The starting design was an antibody Fv directed against the plant chloroplast translation initiation factor IF-1.

Target sequence: MTTNKKENFKQNGLKLKGVVKQCLSNGMFYVKLENNFQVLAHLSGKIRRNSIRILLGDNVIVELSPYDLSRGRILYRLNQKKK

Starting design: VH: QVQLQESGPGLVKPSETLSLTCTVSGGSVSGKDSIWGWIRQPPGKGLEWIGSIVPSEGTYYNPSLKSRVTISVDTSKNQFSLKMNSMTAADTAVYYCARFLIRVDYGDGGDSYQFIAYWGQGTLVTVSS VL: QSALTQPPSVSGAPGQRVAISCTGSSANIGGGYAVHWYQQLPRTAPKLLIYGKSKRASGVPDRFSGSQSGTSASLVITGLQPEDEADYFCQSGDSKLETRVFGTGTKVTVL

A model of the two together, with the target as the first chain:
């Protein structure tokens, strides 16, 4: 069955660590990556299925879009226990 | 401000490898926010993106060229490079190195953009037997 | 088979208005990818003119304006000047081709 699948990164994209800097009302997030990129990211299906809440200041892994490196998706929240 | 200058041979024989270098001045090739790339323009024709590199992170290539293109960074010389294998007459073009920038448009709905902010002067590469 | 199509040429007298269309599809402009515009003066490298749909690059006169809607974008030059004679290219991302695409280019001639 062919569905209207989301165009989310069929190619493997770069995966970078980042910090959530702003949570937007439409379920999007501004994330500042460790290479100083600031990107607009959405949640991956895995994050949504597991009911993982992403909050301001969280450390995350973001996969960047190969066609627009200003866009990405949050793959998972890092389990760092630092203050 | 950042300036870009291409260097390399202007003539390449068919089936051989093109090797071009872009020297970055006014900034670090490996600095934060660094996205570097190559674009080409056949004489009298339009523009084609070849690929980009985010130093220490990885590369993205135009799928139509990916099998024969390599982009790399040399931080000690503050340069990035293009190698393109198996050159043919169809590859004759002006080759530009470039810096891409990302901007975010903060506000309702959010938006972000990636665009080519700085272009080198270009270097003509002719593929001729 | 360009993913972004532009008229090959447009012309106008000094002081007139010209518009350059950039026609795409749901895979690029219609998929939410912003359009950027580059100006290429004769025998020179392209330079950024408009980014992010409508934002002018530094030093670009306000007689240049950009817009996009649906699957198309437009660059408008008002008060056309002789120095505006150049080639103009639009550019977007494209999720179907999995690449960045440029428009076919438009030569602006000042009469």
């Amino acid at each position: 069955m062919t569905t209207n699948k989301k165009e989310n990164f069929k190619q493997n994209g770069l995966k970078l660590k980042g910090v959530v800097k702003q949570c937007l009302s439409n379920g999007m997030f501004y994330v500042k990556l460790e290479n100083n990129f600031q990107v607009l990211a959405h949640l991956s299906g895995k994050i949504r299925r597991n009911s993982i809440r992403i909050l301001l200041g969280d450390n995350v892994i973001v996969e960047l879009s190969p066609y627009d490196l200003s866009r990405g998706r949050i793959l998972y929240r890092l389990n760092q226990k630092k203050k | 401000q950042v300036q870009l200058q291409e260097s390399g041979p202007g003539l390449v024989k068919p089936s051989e490898t093109l090797s071009l270098t872009c020297t970055v001045s006014g900034g670090s090739v490996s600095g934060k926010d660094s996205i570097w790339g190559w674009i080409r323009q056949p004489p009298g024709k339009g523009l084609e993106w070849i690929g980009s590199i985010v130093p220490s992170e990885g590369t993205y290539y135009n799928p139509s060229l990916k099998s024969r293109v390599t982009i790399s960074v040399d931080t000690s010389k503050n340069q990035f490079s293009l190698k393109m294998n198996s050159m043919t007459a169809a590859d004759t073009a002006v080759y530009y190195c470039a810096r891409f920038l990302i901007r975010v448009d903060y506000g309702d709905g959010g938006d972000s953009y990636q665009f080519i902010a700085y272009w080198g002067q270009g270097t003509l590469v002719t593929v001729s037997s | 088979q360009s993913a972004l199509t532009q008229p090959p040429s447009v012309s106008g007298a000094p002081g007139q208005r010209v518009a350059i269309s950039c026609t795409g599809s749901s895979a690029n402009i219609g998929g939410g990818y912003a359009v950027h515009w580059y100006q290429q003066l004769p025998r020179t490298a392209p330079k950024l003119l408009i980014y992010g749909k409508s934002k002018r690059a530094s030093g670009v006169p306000d007689r240049f304006s950009g817009s996009q809607s649906g699957t198309s974008a437009s660059l408008v030059i008002t008060g056309l000047q002789p120095e505006d004679e150049a080639d103009y290219f639009c550019q977007s991302g494209d999720s179907k081709l999995e690449t960045r695409v440029f428009g076919t280019g438009t030569k602006v001639t000042v009469l």

Heavy- and light-chain residues carry the prefixes H: and L: and are numbered sequentially along each chain; target residues have no prefix. All structures and effects described here came from computation, not from experiment.

The Fv sat across several strands and loops of the target. CDR-H1 and CDR-H2 covered Leu14, Leu16, Phe37 and Leu69, while the long CDR-H3 reached from Tyr30 and Gln38 to Ser70 and Arg71. The light chain gathered around Tyr67. Each variant was built on and compared with the reference, the best design up to that point.

With L:Asp94→Glu/L:Thr99→Asn, the binder was predicted to bind far less tightly. Both CDR-L3 residues had only grazed Tyr67, and the variant could not be placed reliably on the target. Such marginal contacts do not explain the loss, and neither substitution can be blamed individually.

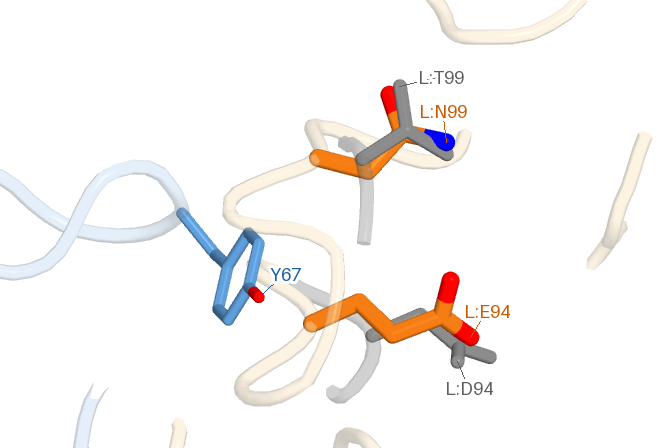
L:Asp94→Glu/L:Thr99→Asn overlaid on the reference pose near Tyr67, with old side chains gray, new ones orange and target residues blue. These views use one predicted model apiece and draw its polar contacts as dashes; the text goes by what most predictions agree on, which may be fewer bonds.

When H:Asp111→Phe/L:Glu98→Tyr was assessed, the binder fell far below the reference in predicted binding. H:Asp111, in CDR-H3, had formed a salt bridge with Arg71 and a backbone hydrogen bond to Tyr30, while L:Glu98, in CDR-L3, had rested against Tyr67. No dependable pose emerged. One or both aromatic rings may have been too bulky.

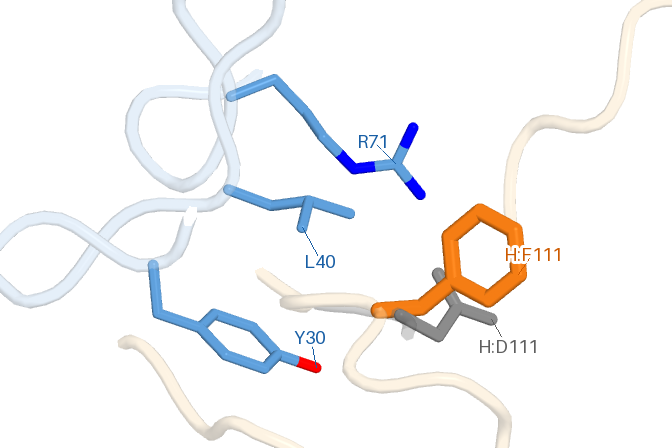
H:Asp111→Phe overlaid on the reference pose beside Tyr30, Leu40 and Arg71.

Within CDR-H3, the H:Asp111→Gly/H:Gln114→Glu change increased predicted affinity. H:Gly111 gave up the salt bridge but kept the backbone bond to Tyr30. H:Glu114 still lay against Leu69 and hydrogen-bonded to its backbone, although it brought a like charge near Asp68. Between them, H:Ser112 rearranged its bonds around Ser70 and Arg71, gaining a hydrogen bond to the Gln38 backbone and contact with Val39. Glycine's flexibility may have let the loop settle better, but the substitutions were not tested separately. Both were carried forward in the new reference.

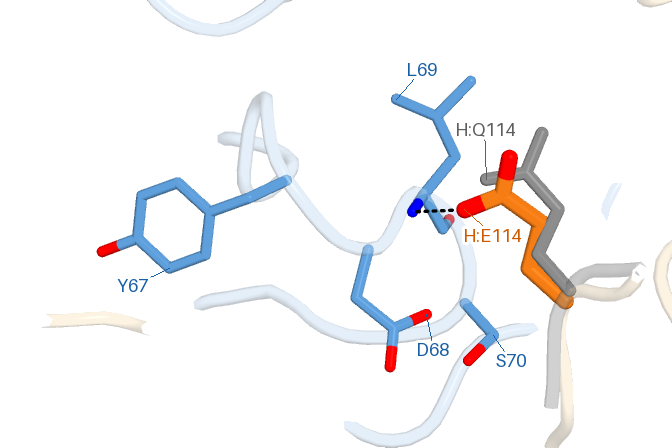
H:Gln114→Glu beside Tyr67, Asp68, Leu69 and Ser70.

With L:Thr99→Ala, the binder was expected to bind about as tightly as before. Alanine, like threonine, only brushed Tyr67, suggesting that the hydroxyl contributed little. The reference was unchanged.

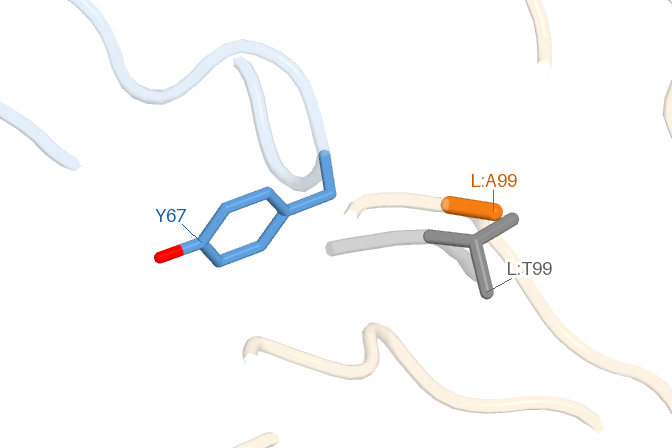
L:Thr99→Ala near Tyr67.

Assessment of L:Tyr33→Trp predicted performance much like the reference. The larger CDR-L1 ring kept tyrosine's contacts with Tyr67 and Asp68 and also reached Arg71, while L:Glu98 moved from Tyr67 to Lys10. Either aromatic side chain seemed to serve, and tyrosine was retained.

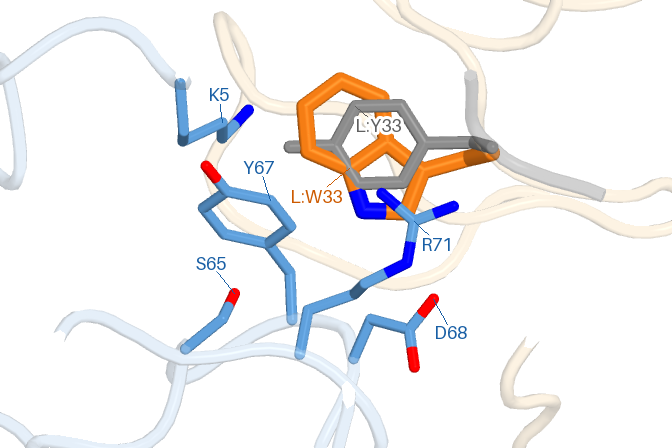
L:Tyr33→Trp with Tyr67, Asp68 and Arg71 among the surrounding residues.

The L:Thr99→Leu change did not appreciably alter predicted affinity and was not kept. Even this longer, hydrophobic side chain stayed at the fringe of Tyr67, apparently finding no surface to bury itself against.

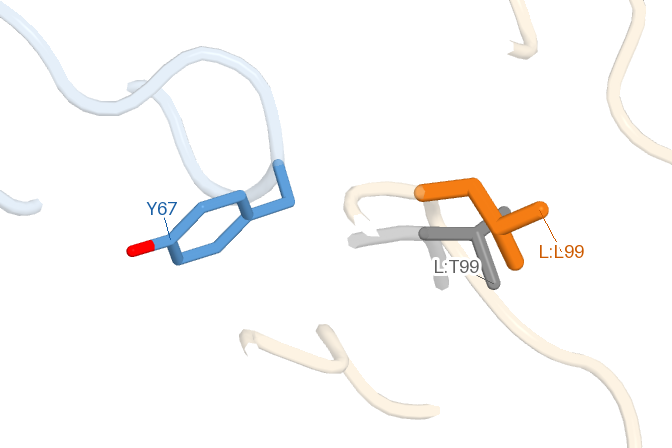
L:Thr99→Leu near Tyr67.

With H:Glu57→Leu, the model indicated tighter binding. This CDR-H2 position lay against Leu14 and Leu16 both before and after the substitution, although nearby H:Val54 lost touch with Leu14. The likely benefit was a better chemical match: a carboxylate is costly to withdraw from water against nonpolar side chains, whereas leucine is readily buried there. This variant became the reference.

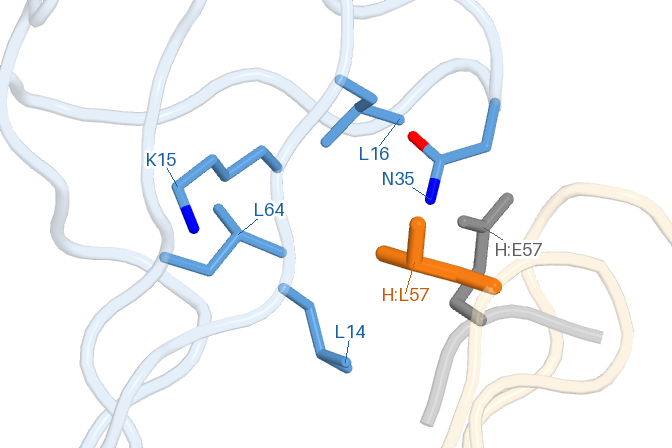
H:Glu57→Leu beside Leu14, Lys15, Leu16, Asn35 and Leu64.

When H:Gly58→Arg/L:Gly32→Phe was assessed, predicted binding matched the reference. In CDR-H2, where glycine had scarcely reached Leu14, arginine lay against it and hydrogen-bonded to the Asn12 backbone. In CDR-L1, phenylalanine preserved the backbone bond to Arg71 and added packing against Met28 and Arg71. However, H:Tyr60 lost its packing against Gly13 and Leu14, and L:Tyr33 lost Tyr67. Gains and losses may have cancelled, and neither substitution was adopted.

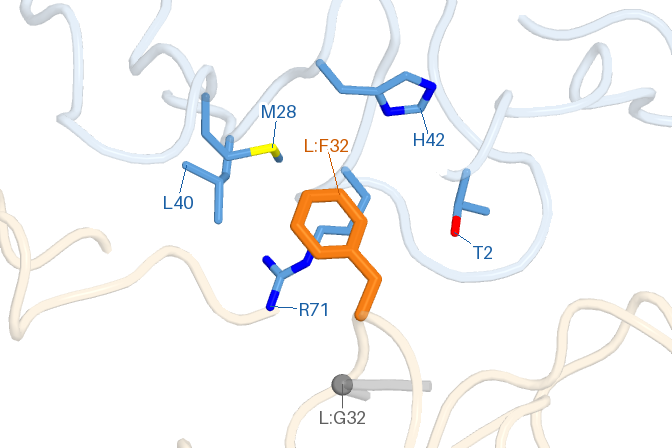
L:Gly32→Phe with Met28, Leu40, His42 and Arg71 nearby.

Retested on the reference that now contained H:Leu57, the L:Thr99→Ala change again left predicted affinity essentially unaltered. Contact with Tyr67 remained marginal, and threonine stayed.

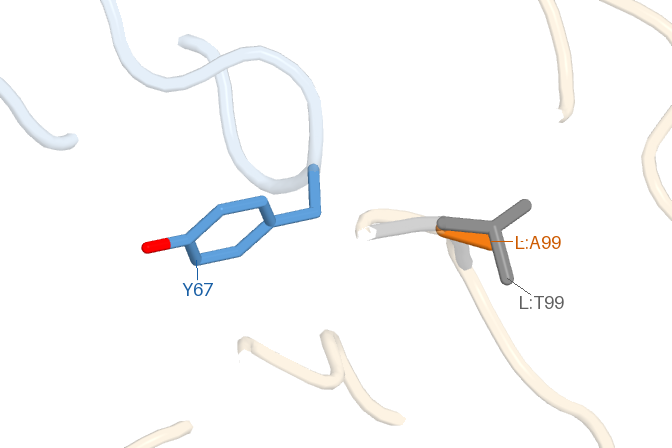
L:Thr99→Ala and the neighboring Tyr67.

With H:Ile102→Pro/H:Tyr106→Arg, the binder was predicted to bind much less tightly. In CDR-H3, isoleucine had spanned Phe37, Leu69 and Ser70, but proline no longer reached Leu69. H:Arg106 maintained the hydrogen bond to Gln38 and lay against Tyr30, while H:Ser112 lost its bonds to Gln38 and Ser70. Poorer hydrophobic packing and a backbone constrained by proline are plausible causes, though the arginine may also have contributed.

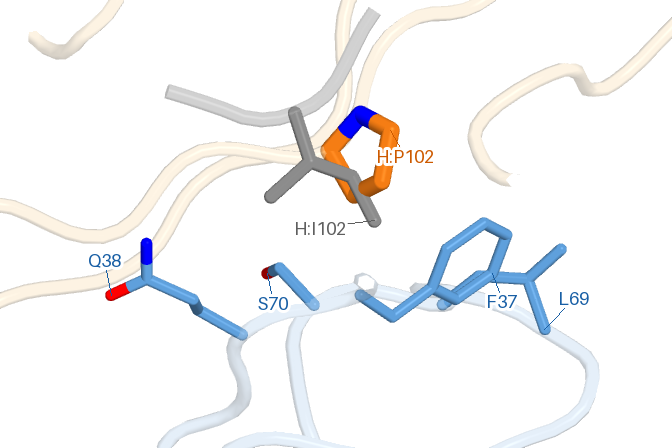
H:Ile102→Pro beside Phe37, Gln38, Leu69 and Ser70.

Assessment of H:Gly58→Val/H:Thr59→Glu put the binder level with the reference in predicted binding. Both CDR-H2 positions had been at the edge of Leu14. Valine now packed against it, whereas glutamate merely skimmed Gln11. Meanwhile H:Tyr60 lost its packing with Leu14, and H:Leu57 with Leu16. Filling position H:58 again seemed to redistribute contacts without improving them, and the pair was set aside.

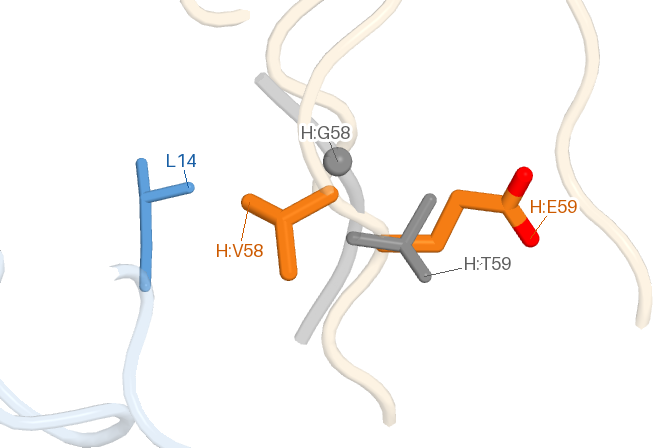
H:Gly58→Val/H:Thr59→Glu near Leu14.

Within CDR-H2, the H:Tyr60→Phe change made no clear difference to predicted affinity. Removing the hydroxyl eliminated hydrogen bonds to the backbones of Leu14 and Leu64, and contact with Gly13, Leu64 and Ser65 also disappeared. The ring still lay against Leu14, Pro66 and Leu69, which suggests that this packing mattered more than the hydrogen bonds. The reference kept tyrosine.

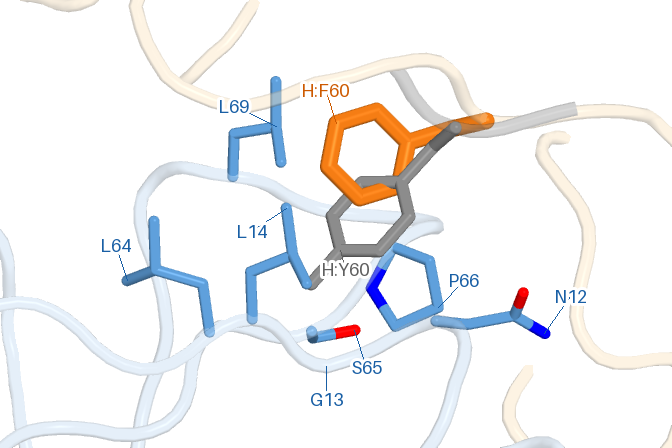
H:Tyr60→Phe with Leu14, Leu64, Pro66 and Leu69 among its neighbors.

With H:Asp108→Pro, the binder was expected to bind more tightly. Neither residue made a persistent contact with the target, so the contacts offer no explanation. Proline restricts backbone rotation and may have steadied CDR-H3 in a useful shape; removing the charge might also have helped. The substitution was carried forward in the new reference.

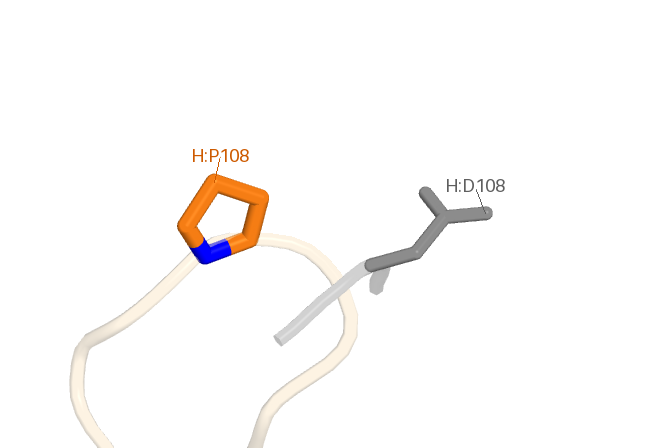
H:Asp108→Pro, with no target residue close enough to be drawn.

When H:Asp105→Trp was assessed, the binder was predicted to perform like the reference. This CDR-H3 position hydrogen-bonded to Tyr30 through its backbone in both cases. Because the bond did not involve the side chain, very different residues could apparently support it. Aspartate was retained.

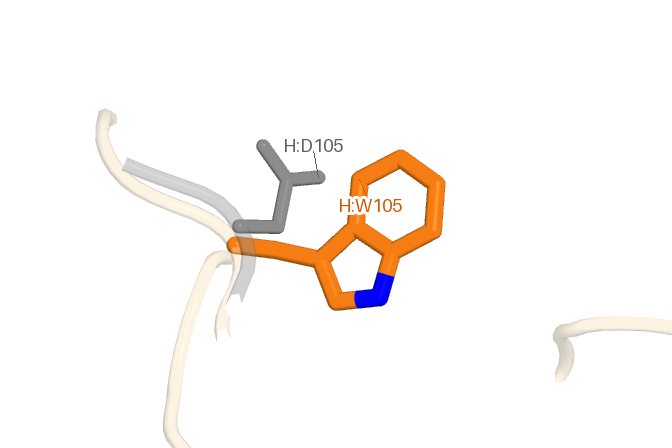
H:Asp105→Trp, with no target residue near enough to be shown.

The H:Ile35→Arg/L:Gly32→Ser change sharply decreased predicted affinity. H:Ile35, in CDR-H1, had packed against Phe37 and Leu69, and L:Gly32 had made a backbone hydrogen bond to Arg71. The variant yielded no trustworthy pose. A charge forced onto the hydrophobic patch is the likelier cause, since L:32 had accommodated phenylalanine in an earlier pair, but neither substitution was examined alone.

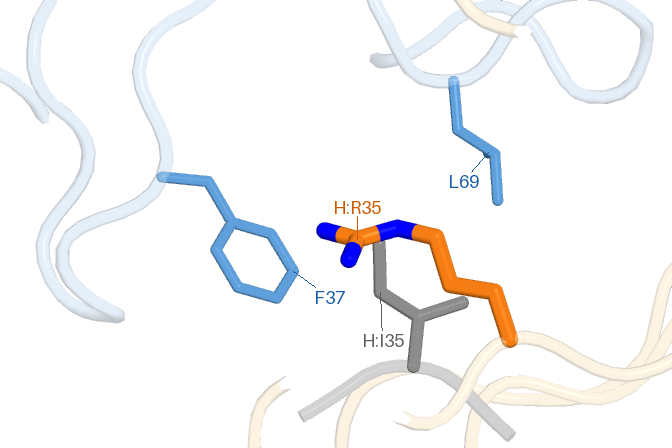
H:Ile35→Arg beside Phe37 and Leu69.

With H:Ile102→Asn, predicted binding was much weaker. Asparagine still touched Phe37 and gained a hydrogen bond to the Gln38 backbone, but it lost isoleucine's contacts with Leu69 and Ser70. The new bond apparently could not replace nonpolar packing. Proline at this position had also lost Leu69, supporting the inference that H:102 needed to bridge Phe37 and Leu69.

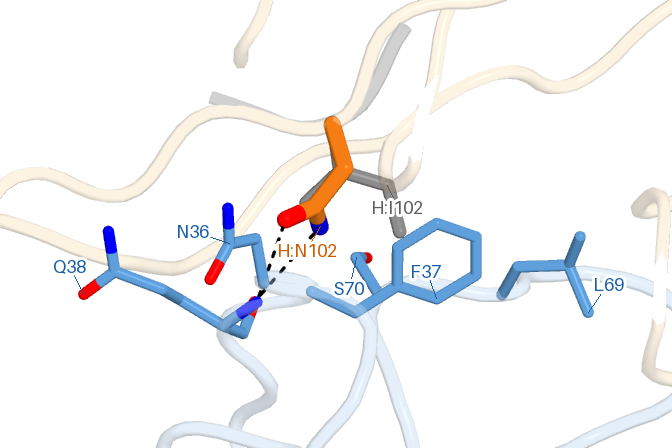
H:Ile102→Asn beside Asn36, Phe37, Gln38, Leu69 and Ser70.

The best design overall carried H:Glu57→Leu/H:Asp108→Pro/H:Asp111→Gly/H:Gln114→Glu, with the light chain unchanged. Its predicted binding was far better than that of the starting design, and its interface was modelled with confidence.

Final design: VH: QVQLQESGPGLVKPSETLSLTCTVSGGSVSGKDSIWGWIRQPPGKGLEWIGSIVPSLGTYYNPSLKSRVTISVDTSKNQFSLKMNSMTAADTAVYYCARFLIRVDYGPGGGSYEFIAYWGQGTLVTVSS VL: QSALTQPPSVSGAPGQRVAISCTGSSANIGGGYAVHWYQQLPRTAPKLLIYGKSKRASGVPDRFSGSQSGTSASLVITGLQPEDEADYFCQSGDSKLETRVFGTGTKVTVL

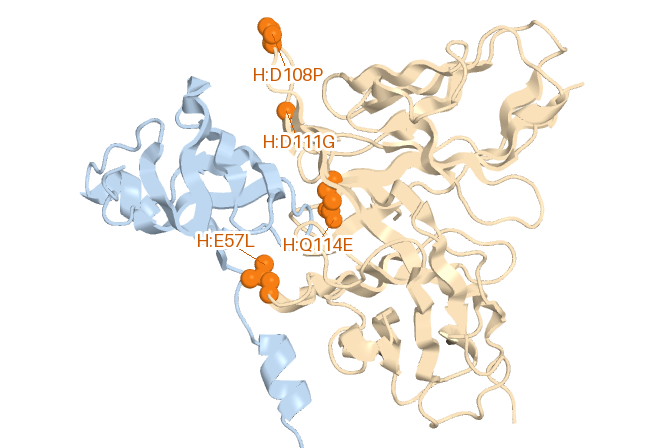
The final complex, with the target pale blue, the binder pale orange and side chains that differ from the start shown as orange spheres.

For this target, the predictions favored nonpolar side chains over its hydrophobic surface: isoleucine at H:35 and H:102 against Phe37 and Leu69, leucine at H:57 against Leu14 and Leu16, and an aromatic ring at H:60 against Leu14, Pro66 and Leu69. Near Tyr67, either tyrosine or tryptophan served at L:33. CDR-H3 held Tyr30, Gln38 and Ser70 largely through hydrogen bonds involving backbone atoms. It fared best with proline at H:108 and with glycine at H:111 accompanied by glutamate at H:114, a combination that dispensed with the salt bridge to Arg71.

The predictions argued against polar or charged side chains on the hydrophobic surface, most directly at H:102 and H:57. They also disfavored, as pairs, aromatic rings at H:111 and L:98, and glutamate at L:94 with asparagine at L:99. Extra bulk at H:58, H:105, L:32 or L:99 brought no predicted gain in the variants tried, even where it added contacts.